# Designing a nanobody against an actinomycete S-adenosyl methyltransferase

The surface that this nanobody covered on its target, an S-adenosyl methyltransferase from Actinomycetes, combined a largely hydrophobic helix face, flanked by charged residues, with a neighboring patch of strands and loops. All structures and outcomes described here were computational predictions, and none came from an experiment.

Target sequence: MCIPGLVPIVLTHARALLTSTAQGRTAYLHADLHDPASILDSAELRSTFDLTRPVALSLIAIFHFFPDDHDPHGIVRRLVDGLPSGSHVVITHSTADYDPGVARLVQTYLDRGIPAAARSRAEVESLFVGLEPVEPGVQPLHRWRPDADVPPELTDAQVSGYGGIARKP

Starting nanobody: QVQLVESGGGLVQPGGSLRLSCAASRSLFMFYVMGWYRQAPGKERESVASHSFDGSTEYADSVKGRFTISRDNAKNTVYLQMNSLKPEDTAVYYCTTSLEGIDDHSWGQGTQVTVSS

In silico complex, binder last:
Amino acid sequence: MCIPGLVPIVLTHARALLTSTAQGRTAYLHADLHDPASILDSAELRSTFDLTRPVALSLIAIFHFFPDDHDPHGIVRRLVDGLPSGSHVVITHSTADYDPGVARLVQTYLDRGIPAAARSRAEVESLFVGLEPVEPGVQPLHRWRPDADVPPELTDAQVSGYGGIARKP
Amino acid sequence: QVQLVESGGGLVQPGGSLRLSCAASRSLFMFYVMGWYRQAPGKERESVASHSFDGSTEYADSVKGRFTISRDNAKNTVYLQMNSLKPEDTAVYYCTTSLEGIDDHSWGQGTQVTVSS
């Protein structure tokens, strides 16, 4: 069973921050996170970006397939180490903090032989260790600088996911 | 398991619009991929649109630019906005969901869309 790769990522919040502090560039990463060195060494990345300038790296809804024994902290560190100062990292992650149904979904994956984990707020925060959090830090996704389209009645349990942005100093 | 109920189908003239709704029986977490399939008479069921939690969407080539999938997590509802409808869009439309990485879909009962002058 493969982990879906992902994503050409242009995150509005990360792009806006790069524009306000320095003229940044967006990064698209189509790769298997089990091998972060291949991402950093890829001809696609090197031919697309001047890594003397800050980039935005978005890791959206993917680390819930990387339990702690798959070393997600090491993956983030290795990716960030390859980026220039002023770059931003965006992570979103599922949580069982509000709705126990998430734990049952995790178990469904485990029963099928697919590694999976939900993470608490503190565990998601730990993925950003060594980086500077962007206000408001790790929040339930609908509370992270919501726009007018986010329904006010949306609950933390309905979302059951965290998001945050941090800057490489 | 997630139970899905579609609504919003009906008869519409070519060039018209419809909005299909799909109500889910529980919250749709990050793990869920939501989608729409359709089945015309005498044809196989085909994928129309899908929406992952990360905001990524995919569309069949035949509907690109005309159909838009969206979701409202407060209402546990997924929508398919269908514009510029053509007679070949006539089909039963099914809402579907699966856990990301698992090809085991839950299906609604379907809603009929008929495009006819």

Residues are numbered sequentially along each chain, not by an antibody scheme. At the start, the binder's CDR1 loop laid F29, F31 and Y32 against the target helix around L105 and set M30 into the strand patch. CDR2 touched target I60 and L141, while CDR3 reached target Y109 and R112. Each mutant was made from, and compared with, the best design so far, called the baseline.

Mutant 1. M30K decreased predicted affinity. The CDR1 methionine had nestled among target A61, H64, T92, H93, S94 and L141, whereas lysine left this pocket and hydrogen-bonded to the backbone of target V159. The pose shifted and binder F29 lost its helix contacts, suggesting that the pocket accommodated a charge poorly.

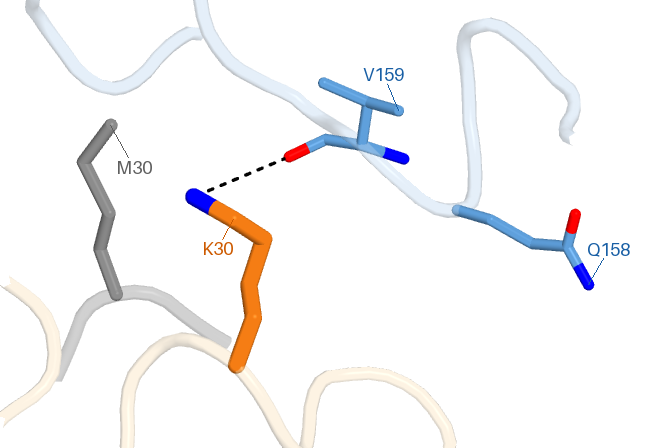
M30K near target Q158 and V159, with the old side chain in gray, the new one in orange and target residues in blue. Throughout, dashed lines are the polar contacts of just the one model drawn; a bond that most other predictions lack is treated as absent in the text.

Mutant 2. D104V was strongly disfavored by the calculation. The CDR3 aspartate had formed a salt bridge with target R112, which valine cannot do. Losing that charge pair was a plausible cause, although the mutant could not be placed reliably on the target.

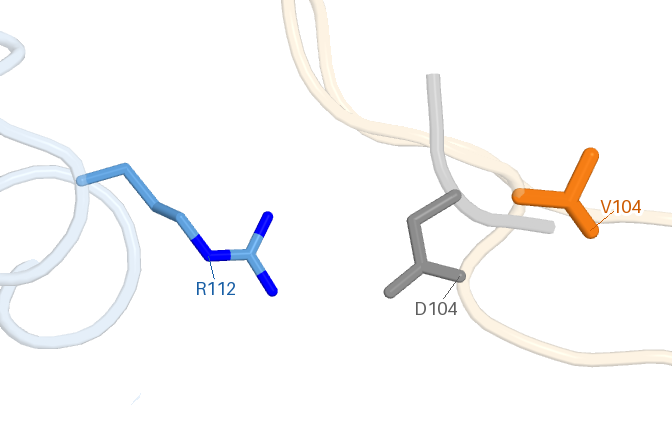
D104V with target R112.

Mutant 3. F53L/D104E underperformed in silico. In CDR2, phenylalanine had rested on target L141, but the smaller leucine only grazed target A61. Glutamate preserved the salt bridge to target R112, so lost aromatic packing was a possible explanation, though neither substitution was tested alone.

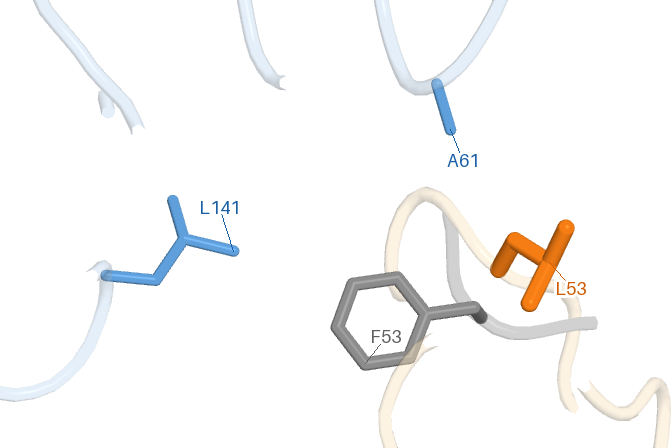
F53L with target A61 and L141.

Mutant 4. F29W/D104E was predicted to bind more tightly and became the baseline. In a shifted pose, tryptophan kept phenylalanine's contacts with target D99, V102, L105 and S160, added G101, and hydrogen-bonded to the A157 backbone. Glutamate again paired with target R112. The indole's larger surface and NH donor may have helped, but the gain belonged to the two substitutions together.

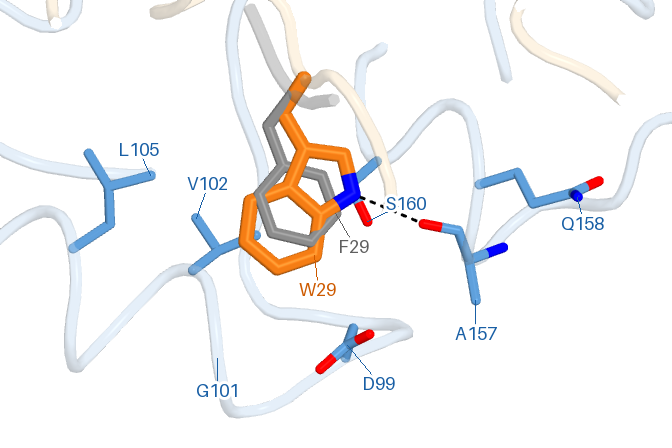
F29W among target D99, G101, V102, L105, A157 and S160.

Mutant 5. With W29H/S56G, predicted affinity fell. Histidine hydrogen-bonded to target D99 but gave up G101, L105 and the A157 backbone bond as the pose moved. Binder position 56, in CDR2, made no lasting contact before or after, although glycine could have loosened the loop.

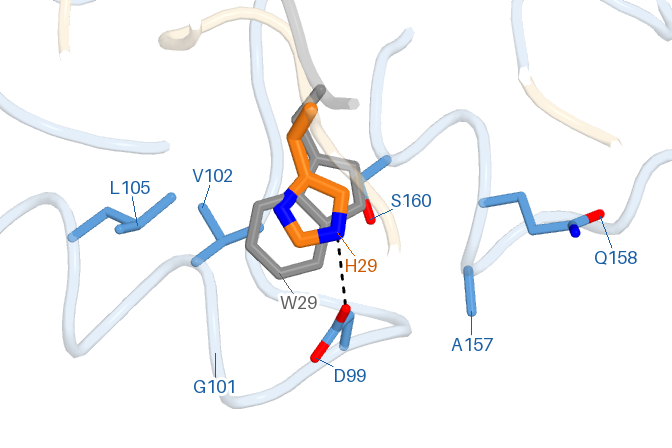
W29H beside target D99, V102, L105 and A157.

Mutant 6. The model judged S27R/W29L less likely to bind. In CDR1, arginine kept serine's contact with target Q158 and added L154. Leucine, however, retained only target L105 of tryptophan's partners in the altered pose, a loss that the added contact may not have offset.

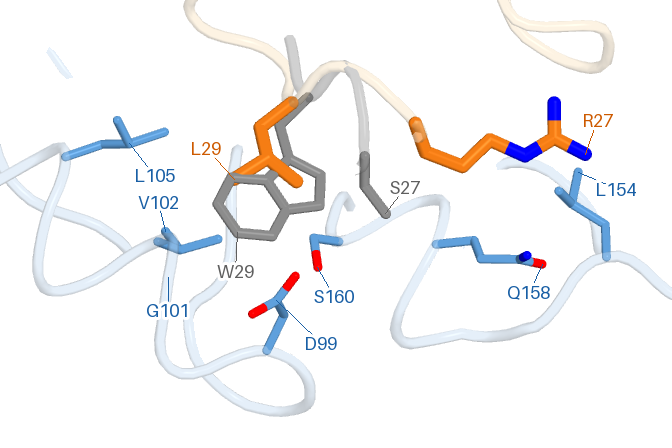
S27R/W29L with target V102, L105, L154 and Q158.

Mutant 7. W29R was predicted to bind more weakly. Arginine formed a salt bridge with target D99 and still touched S160, but lost G101, V102, L105 and the bond to A157. The new charge pair apparently did not repay the cost of putting a charged group beside a hydrophobic helix face.

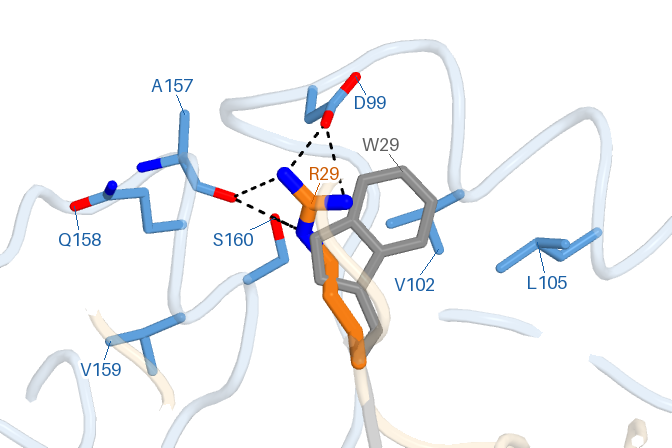
W29R with target D99, V102, L105 and S160.

Mutant 8. The calculation disfavored D54N/I102Y. In CDR2, asparagine met target P8 and A61, where aspartate had only brushed L6 and I60. In CDR3, tyrosine bonded to the backbone of target T108 but lost isoleucine's contact with I114. The pose changed and binder E104 lost its salt bridge to target R112, perhaps outweighing the gains.

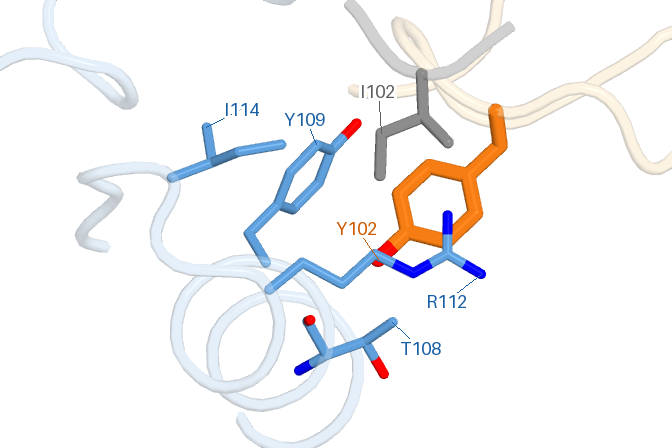
I102Y with target T108, Y109, R112 and I114.

Mutant 9. W29G/D54F lowered predicted affinity. Phenylalanine turned a marginal CDR2 contact into broad packing against target V7, I60, A61, T92 and L141. Glycine, lacking a side chain, surrendered all of tryptophan's interactions and merely skimmed target Q158. The binder repositioned, and the CDR1 loss may have exceeded the CDR2 gain.

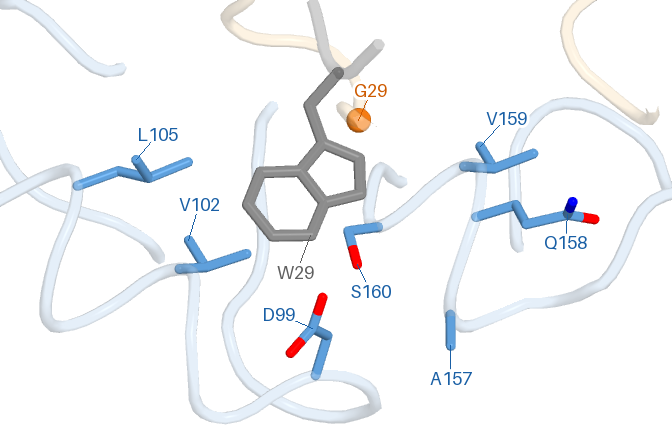
W29G near target V102, L105, A157 and Q158.

Mutant 10. Y32V/L99F underperformed by a wide margin in silico. In CDR1, valine lost tyrosine's contact with target L105, while in CDR3, phenylalanine kept L105 but lost leucine's contacts with T108 and Y109. The pose moved, and binder W29 lost its bond to target A157. Both substitutions thinned the packing on the helix, so either could have been responsible.

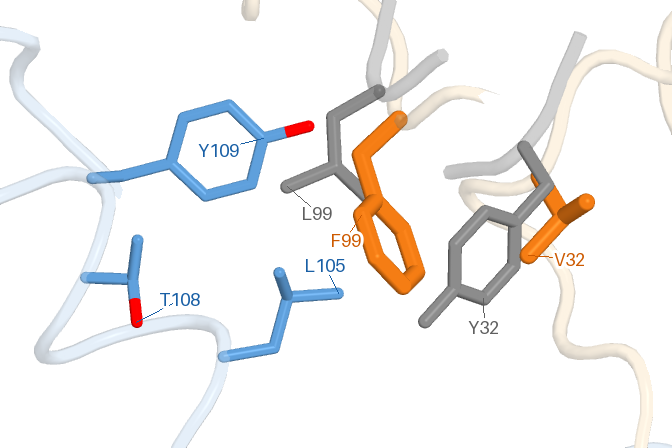
Y32V/L99F with target L105, T108 and Y109.

Mutant 11. W29G/M30F was less likely to bind, by the model. Phenylalanine kept methionine's pocket contacts and added target T92, L141 and G161. Glycine again abandoned the helix, and in the shifted pose binder framework residue A74 parted from target P151.

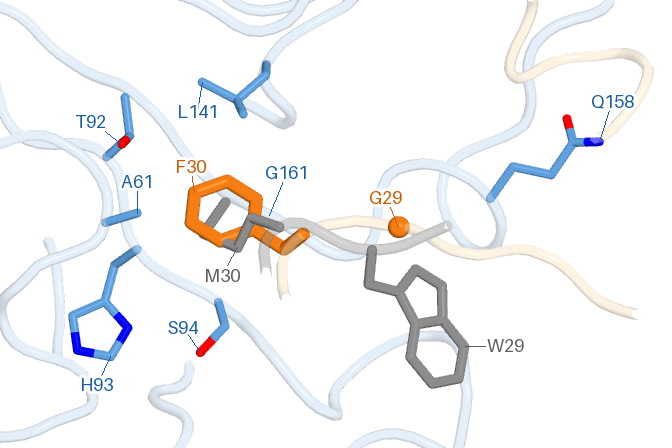
W29G/M30F with target A61, T92, L141, Q158 and G161.

Mutant 12. S52P increased predicted affinity and joined the baseline. Neither serine nor proline at this CDR2 position held a steady contact with the target, so contacts did not explain the gain. Proline restricts the backbone and may have steadied the loop carrying binder F53 and D54.

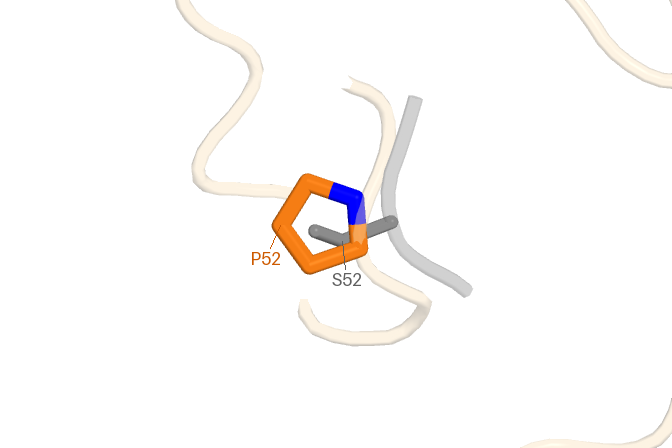
S52P, with no target residue close enough to be drawn.

Mutant 13. W29H/D54F left predicted affinity essentially unchanged. Histidine kept only target V102 and S160, while phenylalanine extended aspartate's contact with target I60 to A61, T92 and L141. Binder F53 lost its own contact with L141, and these gains and losses may have cancelled. The baseline was retained.

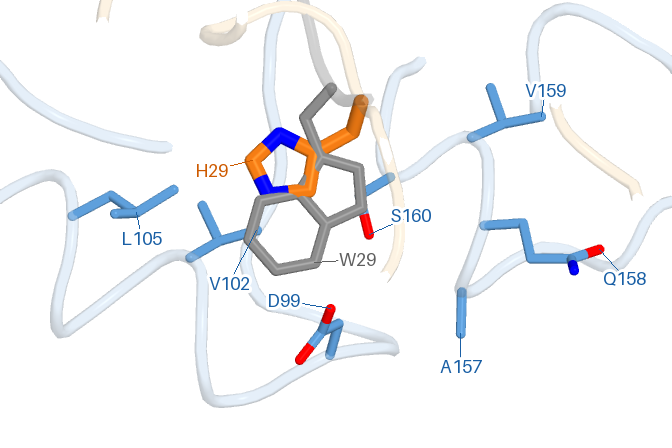
W29H with target V102, L105, A157 and S160.

Mutant 14. G101Y performed on a par with the baseline in silico and was not kept. The binder's CDR3 glycine had scarcely reached target M1 and I114, whereas tyrosine lay against T12, H13 and F65 and bonded to the H13 backbone. Binder I102 lost target I114, and the added surface brought no evident benefit.

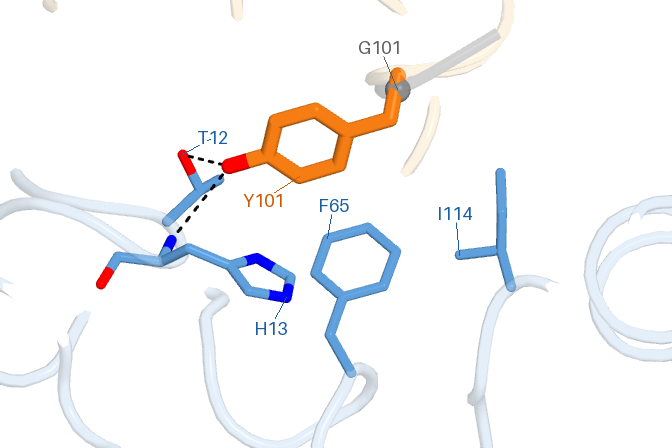
Binder G101Y with target T12, H13, F65 and I114.

Mutant 15. For M30H, the prediction was weaker binding. Histidine stayed in the pocket and hydrogen-bonded to target T92, but lost methionine's contact with H64. A rigid, polar ring probably suited this space less well than a flexible, nonpolar chain.

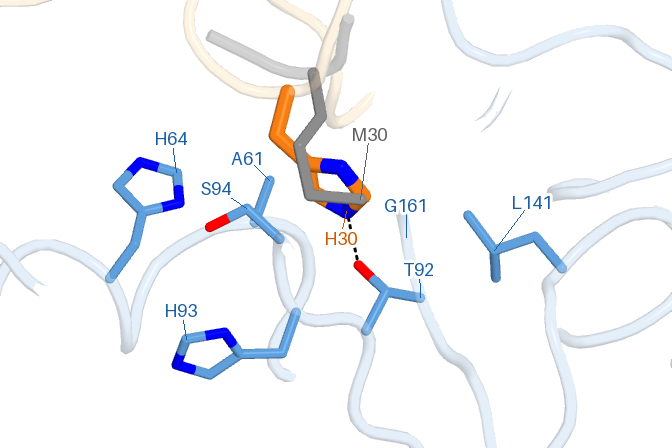
M30H among target A61, H64, T92, H93 and S94.

Mutant 16. M30F, this time alone, was disfavored by the calculation. Phenylalanine kept target A61, H64, H93 and S94 and added T92, L141 and G161, so lost contacts could not explain the result. Shape and flexibility may have mattered more here than the amount of surface touched.

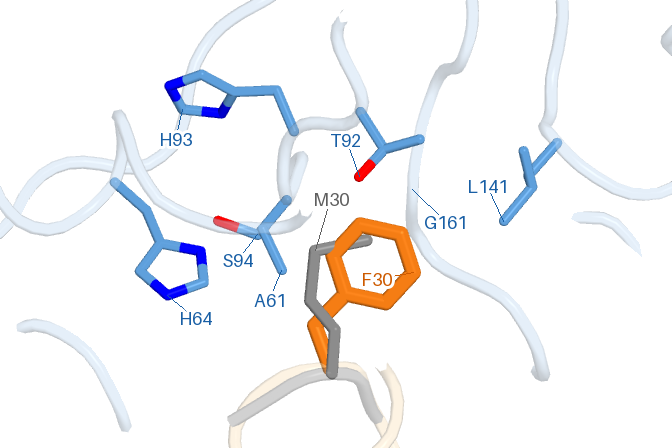
M30F among target H64, T92, S94, L141 and G161.

Mutant 17. W29V made little difference to predicted affinity and was not adopted. Valine kept only target S160, but binder R26 gained a salt bridge to target D99 and binder F31 reached target V106. These gains may have compensated, even though some CDR2 and CDR3 contacts also disappeared.

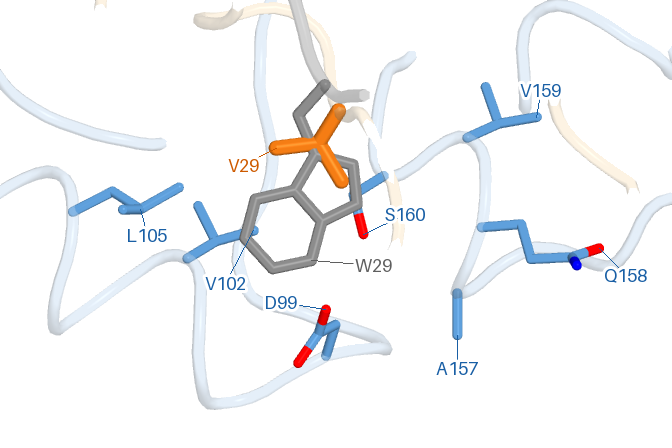
W29V with target D99, V102, L105 and S160.

Mutant 18. The calculation neither favored nor disfavored S98W, and the baseline stood. Neither side chain at this CDR3 position engaged the target consistently, so the added bulk apparently had nothing to act on. Elsewhere, binder A74 lost contact with target E153.

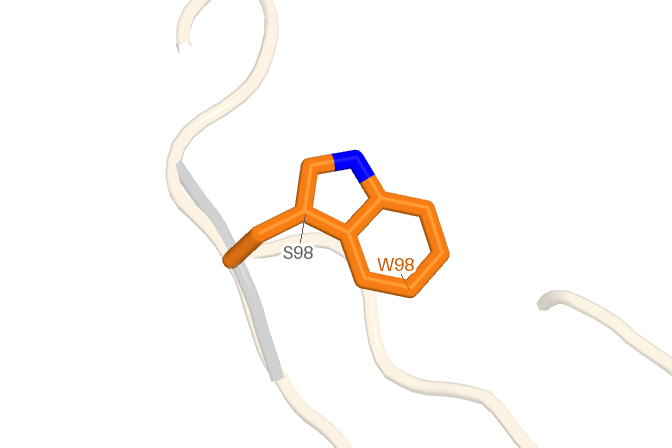
S98W, with no target residue near enough to be shown.

The best design overall was mutant 12, carrying F29W/S52P/D104E. It far outperformed the starting nanobody in silico, and its interface was predicted with moderate confidence.

Final nanobody: QVQLVESGGGLVQPGGSLRLSCAASRSLWMFYVMGWYRQAPGKERESVASHPFDGSTEYADSVKGRFTISRDNAKNTVYLQMNSLKPEDTAVYYCTTSLEGIDEHSWGQGTQVTVSS

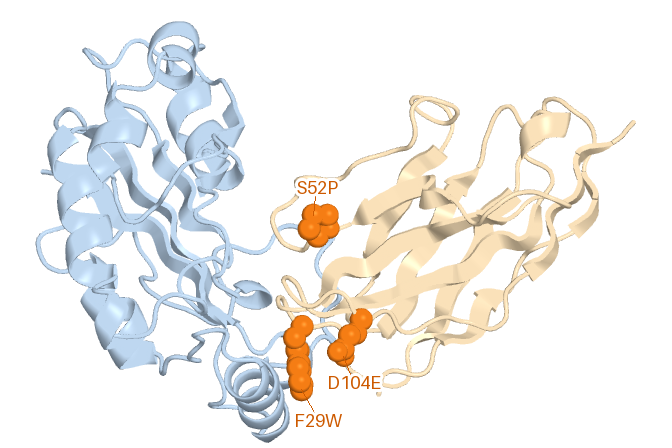
The final complex, with the target in pale blue, the binder in pale orange and the side chains of F29W/S52P/D104E as orange spheres.

Against this target, the predictions favored a binder that covered the helix from V102 to Y109 with aromatic and aliphatic side chains, supplied here by binder W29, F31, Y32, L99 and I102. An acidic residue at binder position 104, either aspartate or glutamate, provided the salt bridge to target R112. In the pocket around target H93, flexible, nonpolar methionine at binder position 30 was preferred to lysine, histidine and phenylalanine. Tryptophan at binder position 29 combined packing with a backbone hydrogen bond, though valine did about as well. In CDR2, the calculation favored proline at 52, next to an aromatic F53 resting on target I60 and L141.

The predictions argued against a positive charge at binder position 29 or 30, and most strongly against replacing the acid at 104 with valine or combining Y32V with L99F. Extra contacts alone were a poor guide, since larger rings at binder positions 30 and 101 touched more of the target without raising predicted affinity.